# Nanobody substitutions against a SpoIIAA-like protein

The target is a SpoIIAA-like protein from Pseudoalteromonas. The site consists of a strand near its N-terminus, together with neighbouring strands, loops and helices.

Target sequence: MAKFSYRATVDSKEKLIHAAAYGECVEANIIEMYKNLGLALKSNQLKSLVIDVSQLHITYDYPSVLTALQKLNQFVDGVTLARVISPSDTKSGLIEAFADKHGLAIKNFENYNDAVAWVHAVNT

Starting nanobody: EVQLLESGGGLVQPGGSLRLSCAASGFNFSYYNMYWVRQAPGKGPEWVSTIKEDGGSTYYADSVKGRFTISRDNSKNTLYLQMNSLRAEDTAVYYCAKELALSGGFWLMYRGQGTLVTVSS

In silico complex, binder last:
């Protein structure tokens, strides 16, 4: 299993950050990633993030997913976040339910172009 | 303003070759690591290759090693990607990307507008 890594690009034309994350991750990896992406959004005066997590392999269980979401909430508050997931993702419903409960603009997609279209629609 | 203008994309048959170029302006090109990133239809961005600011070190994703070669000409502010032995799975929009600033131990990049490469029989 590949080591956890992620990359992000600033798209000033479309006014969003494009990101992708890969490999085997633990809770701390995800929290730090969203902290850094949140800081990058703020420093570039952006509030839309599209991240492809379809090749990311979570090594922690569902209770740890909820704990991670609570910790990262502060970093994505006010951010429109589209996550591109694998069709075999079994945890995506939990993330959207958390987002709905906390008023966060977080949504999952299986297609990157749909994710981009959604963040544009929300921010208009 | 930073500008990155990619060119050289097109339609090519499997096994074929293309050479992409990226004209850079609005920053001191020779001071920055440069990158190629690609995005296949409906997929997120995938890192392809990195070249250090002086051209001394190059790095490649496993999926392109041995087939793609990144290079730069600092006197012309131009980045290149030579793509050989192209496959259908190489079909994507290819973006030239400039390293932005350090941000908490991850690489944040600024990308251009992209050039489409289609590999189809």

Numbering runs sequentially along each chain, without an antibody scheme. All structures and binding effects here are computed, not measured.

In the starting model, the nanobody's CDR3 loop lies along the target strand, making backbone hydrogen bonds to target Ala8 and Val10, while framework residues meet target Asp11, His18 and Tyr112. Each variant is compared with the working design, meaning the best so far.

## F106K

With F106K, predicted binding is weaker. Binder Phe106, in CDR3, rests against target Tyr6, Asn36 and Leu37, whereas the lysine variant cannot be placed reliably. A charged amine probably suits this largely nonpolar patch poorly.

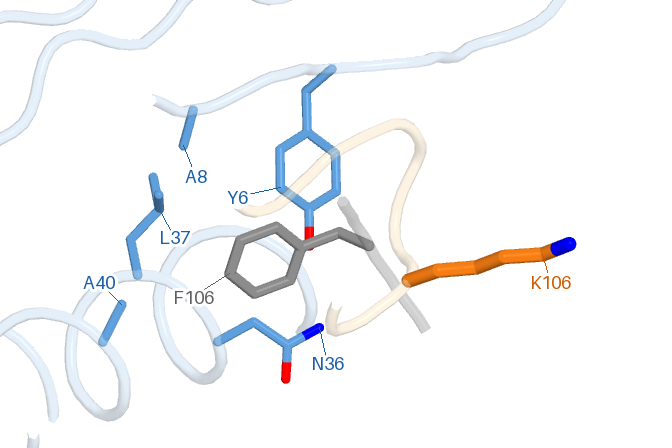
F106K, with the old side chain gray, the new one orange, and target residues including Tyr6, Asn36 and Leu37 blue. Dashes in these pictures mark polar contacts in a single prediction; only those that persist from model to model count as bonds in the text.

## M109F

The M109F variant is predicted to bind worse. Met109 in CDR3 pairs its backbone with target Ala8 and Val10 and touches Thr9. No dependable pose emerges with phenylalanine, whose rigid ring may be hard to fit beside the paired strands.

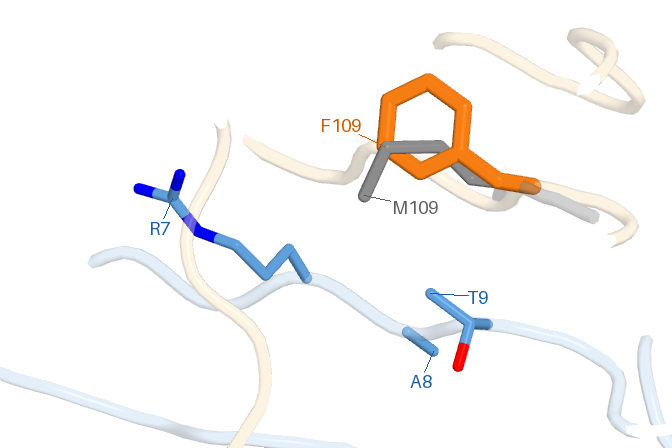
M109F beside target Arg7, Ala8 and Thr9.

## F106Y

F106Y leaves predicted binding about the same. Tyrosine keeps the contacts with target Tyr6 and Asn36 but loses Leu37, and binder Gln39 loses contact with target Tyr112. The hydroxyl seems tolerated without benefit, so phenylalanine stays.

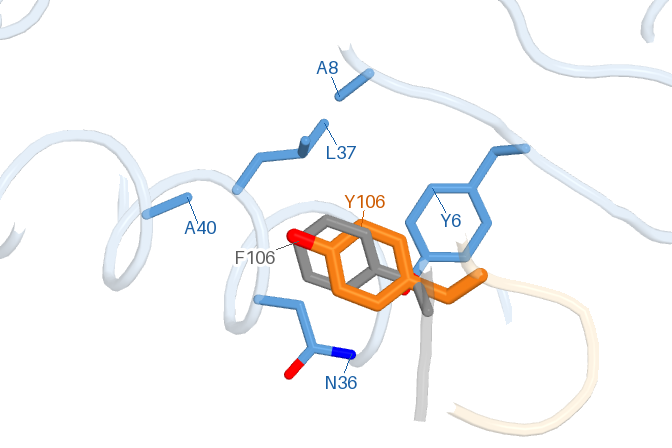
F106Y near target Tyr6, Asn36 and Leu37.

## M109L

Predicted binding is essentially unchanged by M109L. Leucine preserves the backbone bonds and the contact with target Thr9, while binder Phe106 additionally reaches target Ala8. An aliphatic chain of similar size apparently serves as well as methionine, which is retained.

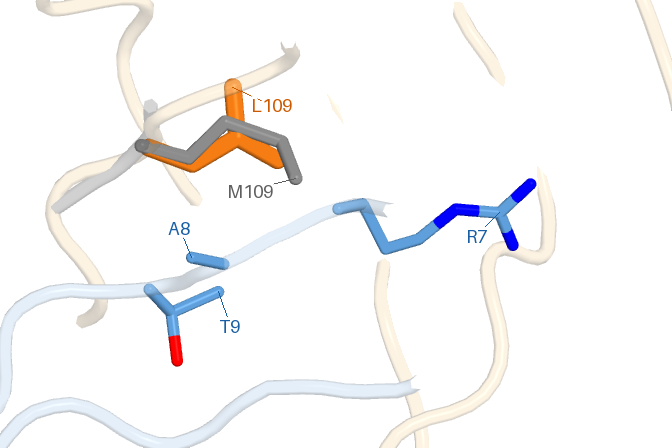
M109L alongside target Arg7, Ala8 and Thr9.

## G104S

G104S makes no appreciable difference to predicted binding and is not kept. Neither glycine nor serine at this CDR3 position holds a steady contact with the target.

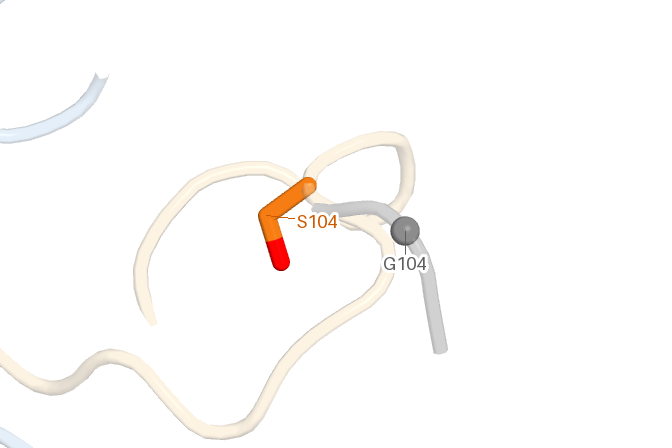
G104S, with the old binder laid onto the new pose and no target residue close enough to draw.

## L100S

Predicted binding is weaker with L100S. Leu100 in CDR3 leans on target Val10, and the serine variant has no trustworthy pose. A small polar side chain likely gives up useful hydrophobic packing.

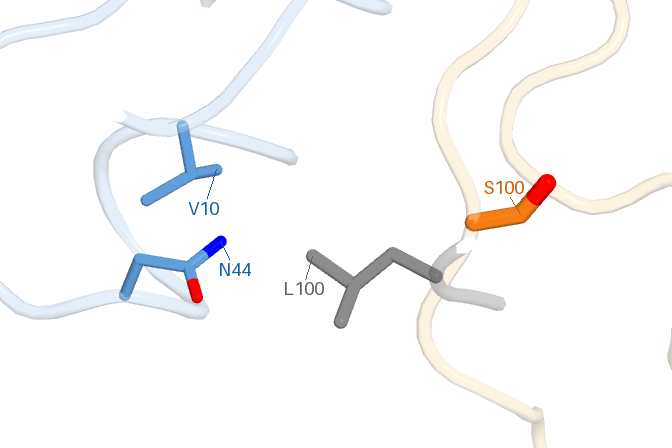
L100S with target Val10 and Asn44.

## F106Y/L108W/M109S

The combination F106Y/L108W/M109S is predicted to bind worse, and its placement is uncertain. Binder Leu108 ordinarily sits among target Ala8, Val10 and Ala40. Since F106Y alone is neutral, crowding by tryptophan or lost packing at binder position 109 is plausible, but the two cannot be separated.

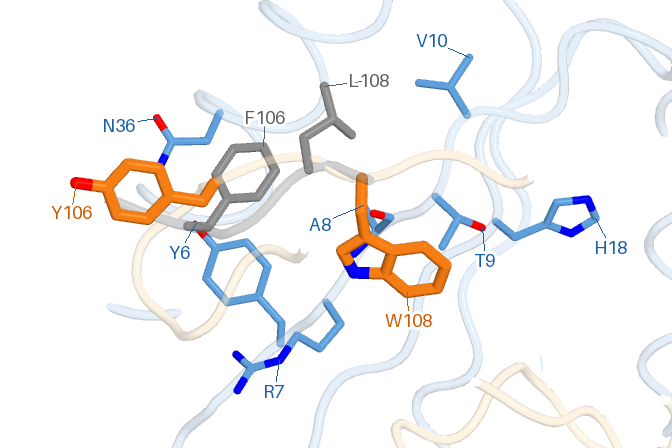
L108W and F106Y, laid onto the earlier design's pose, near target Tyr6, Ala8, Val10 and Asn36.

## G104T/W107V/M109I

For G104T/W107V/M109I, predicted binding is weaker. Trp107 in CDR3 lies against target Arg7 and shares a backbone bond with Ala8, next to the bonds made by binder Met109. The variant yields no reliable contacts to compare, so no single substitution can be blamed.

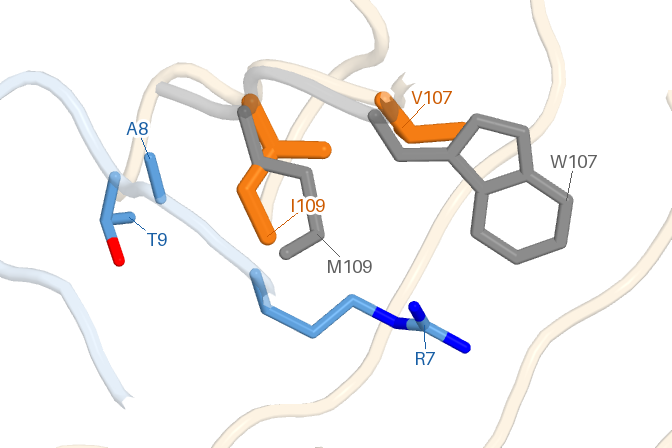
M109I and W107V along target Arg7, Ala8 and Thr9.

## W107V

On its own, W107V is predicted to bind far better, and it becomes the working design. Valine keeps the backbone bond to target Ala8 but drops the packing against Arg7. Binder Phe106 gains contact with target Ala8, while binder Pro45 loses target His18.

These small shifts hardly explain so large an effect, though removing the bulky indole may let the strands settle together. The result also suggests that the previous variant's trouble involves G104T, M109I or both.

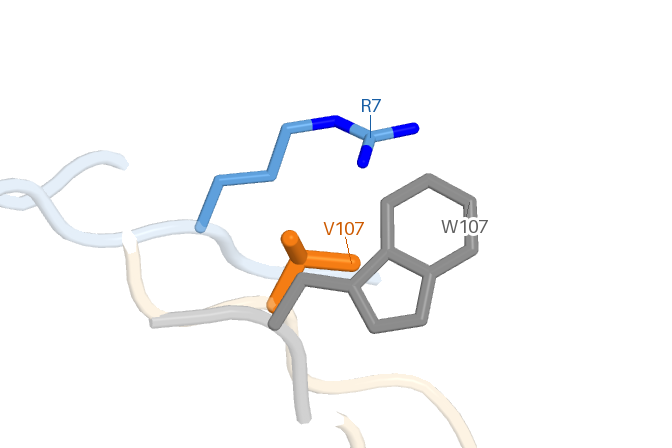
W107V next to target Arg7.

## Y31D/F106L

Y31D/F106L gives stronger predicted binding, and both substitutions are carried forward. Leucine retains target Tyr6, Asn36 and Leu37 and trades Ala8 for Arg7. The backbone of binder Gly104 also gains hydrogen bonds to target Tyr6 and Asn36. Position 31, in CDR1, has no steady target contact before or after, so the visible changes centre on CDR3, but neither substitution is tested alone.

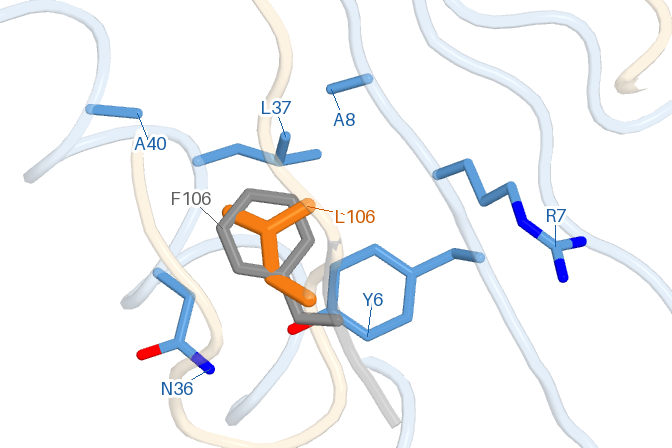
F106L among target Tyr6, Arg7, Asn36 and Leu37.

## L106I/V107W

The L106I/V107W variant is predicted to bind far worse. With no reliable pose, the fate of binder Leu106's packing and Val107's bond to target Ala8 is unknown. Restoring tryptophan reverses a large predicted gain, and isoleucine may add a cost of its own.

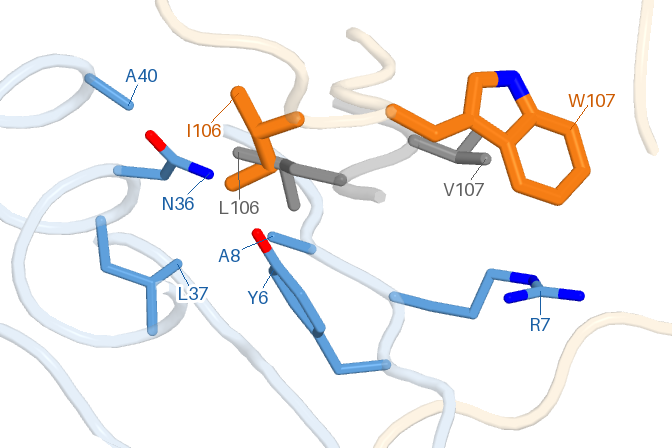
L106I and V107W near target Tyr6, Arg7, Ala8 and Leu37.

## A101S/L106F/V107P

Predicted binding is much weaker with A101S/L106F/V107P, and the complex cannot be modelled with confidence. Binder Ala101 has no steady target contact, and phenylalanine has already fitted at 106. That makes proline the likeliest cause, since it lacks the backbone NH used in strand pairing, although its effect is not isolated.

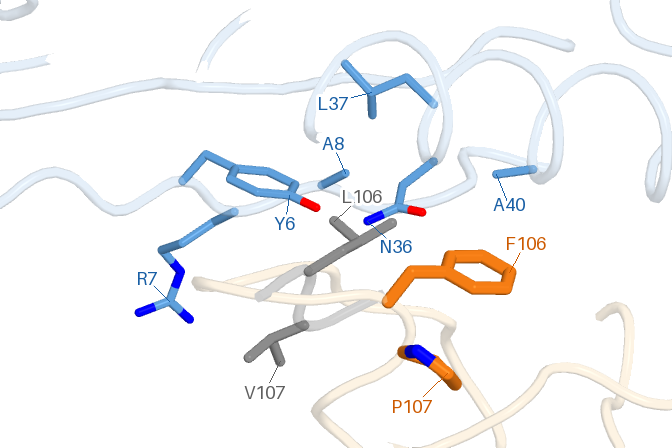
L106F and V107P beside target Tyr6, Arg7, Ala8 and Asn36.

## L106V

L106V alone makes predicted binding far weaker. Leucine spans target Tyr6, Arg7, Asn36 and Leu37, whereas the valine variant finds no convincing placement. Valine is probably too short to bridge the target's strand and helix.

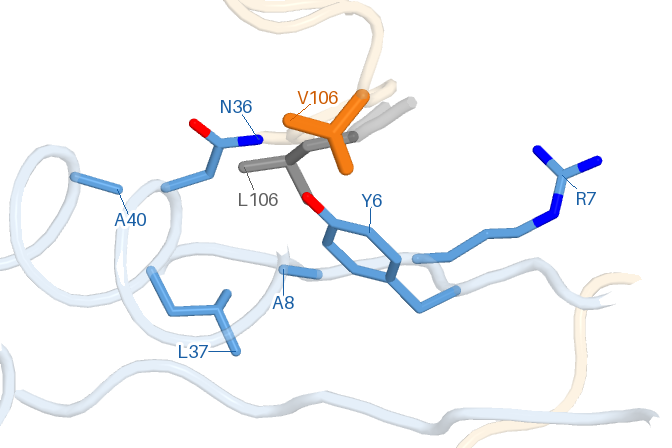
L106V with target Tyr6, Arg7, Asn36 and Leu37.

## G104A/G105R/L106F

Together, G104A/G105R/L106F produce a variant predicted to bind better, which becomes the working design. Binder position 104 loses its hydrogen bonds to target Tyr6 and Asn36. However, where binder Gly105 only grazes target Tyr6, Arg105 pairs with that residue's backbone and rests against target Phe4. Binder Val107 also gains a backbone bond to Tyr6, and Phe106 adds target Ala8 to leucine's contacts.

Longer strand pairing is a reasonable explanation, with the credit belonging to the three substitutions as a group.

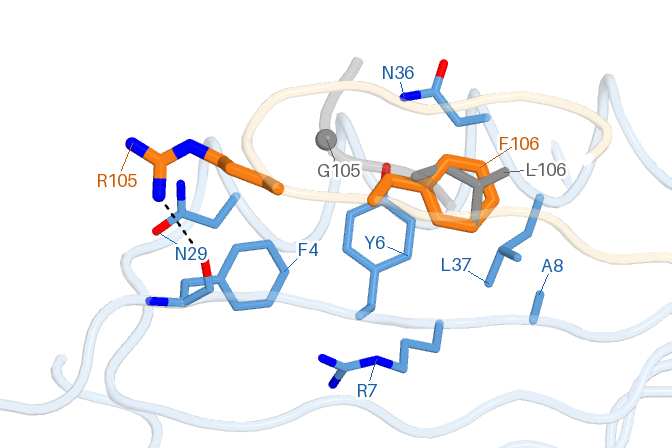
L106F and G105R near target Phe4, Tyr6, Asn36 and Leu37.

## A101L/R105G/V107L

With A101L/R105G/V107L, predicted binding stays about level, so the working design is unchanged. Binder position 101 still has no steady contact. Gly105 loses target Phe4 but keeps the backbone bond to Tyr6, and Leu107, like valine in the working design, bonds to target Tyr6 and Ala8 and touches Arg7. This suggests that the backbone pairing matters more than the arginine side chain, although the substitutions could offset one another.

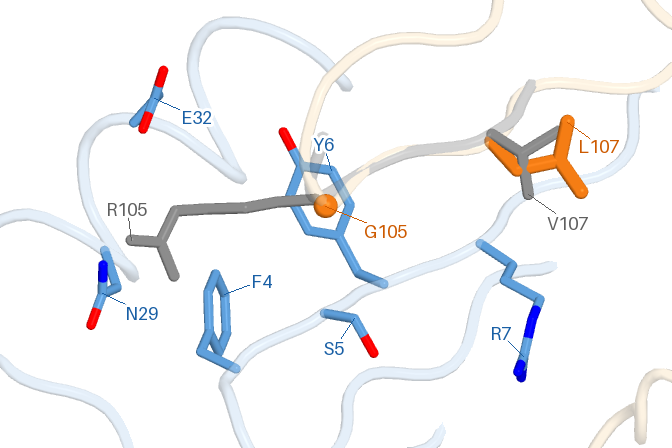
V107L and R105G alongside target Phe4, Tyr6 and Arg7.

## The final design and what the target wants

The best design overall is Y31D/G104A/G105R/W107V, which is predicted to bind far better than the start and has a confidently modelled interface.

Final sequence: EVQLLESGGGLVQPGGSLRLSCAASGFNFSDYNMYWVRQAPGKGPEWVSTIKEDGGSTYYADSVKGRFTISRDNSKNTLYLQMNSLRAEDTAVYYCAKELALSARFVLMYRGQGTLVTVSS

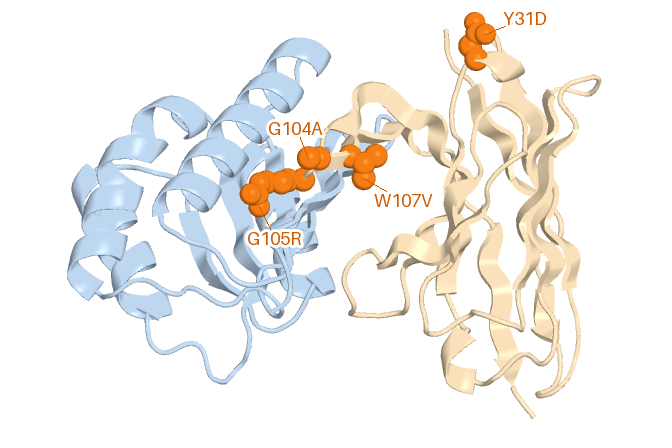
The final complex, with the target pale blue, the binder pale orange and side chains that differ from the start as orange spheres.

The predictions favor a binder that pairs as a strand with target Tyr6, Ala8 and Val10 through its own residues 105, 107, 109 and 111. Binder Tyr110 hydrogen-bonds to target Ser12, Arg111 forms a salt bridge with target Asp11, and framework Gln39, Gly42 and Pro45 hold target Tyr112, though none of these supporting residues is varied.

Binder position 106 does best with phenylalanine or leucine, hydrophobic side chains long enough to reach target Asn36 and Leu37. Position 107 favors valine, with leucine tolerated in combination, and 109 accepts methionine or leucine. Leucine is worth keeping at 100 and, on less direct evidence, at 108. The predictions disfavor lysine or valine at 106, tryptophan and probably proline at 107, phenylalanine at 109, and serine at 100.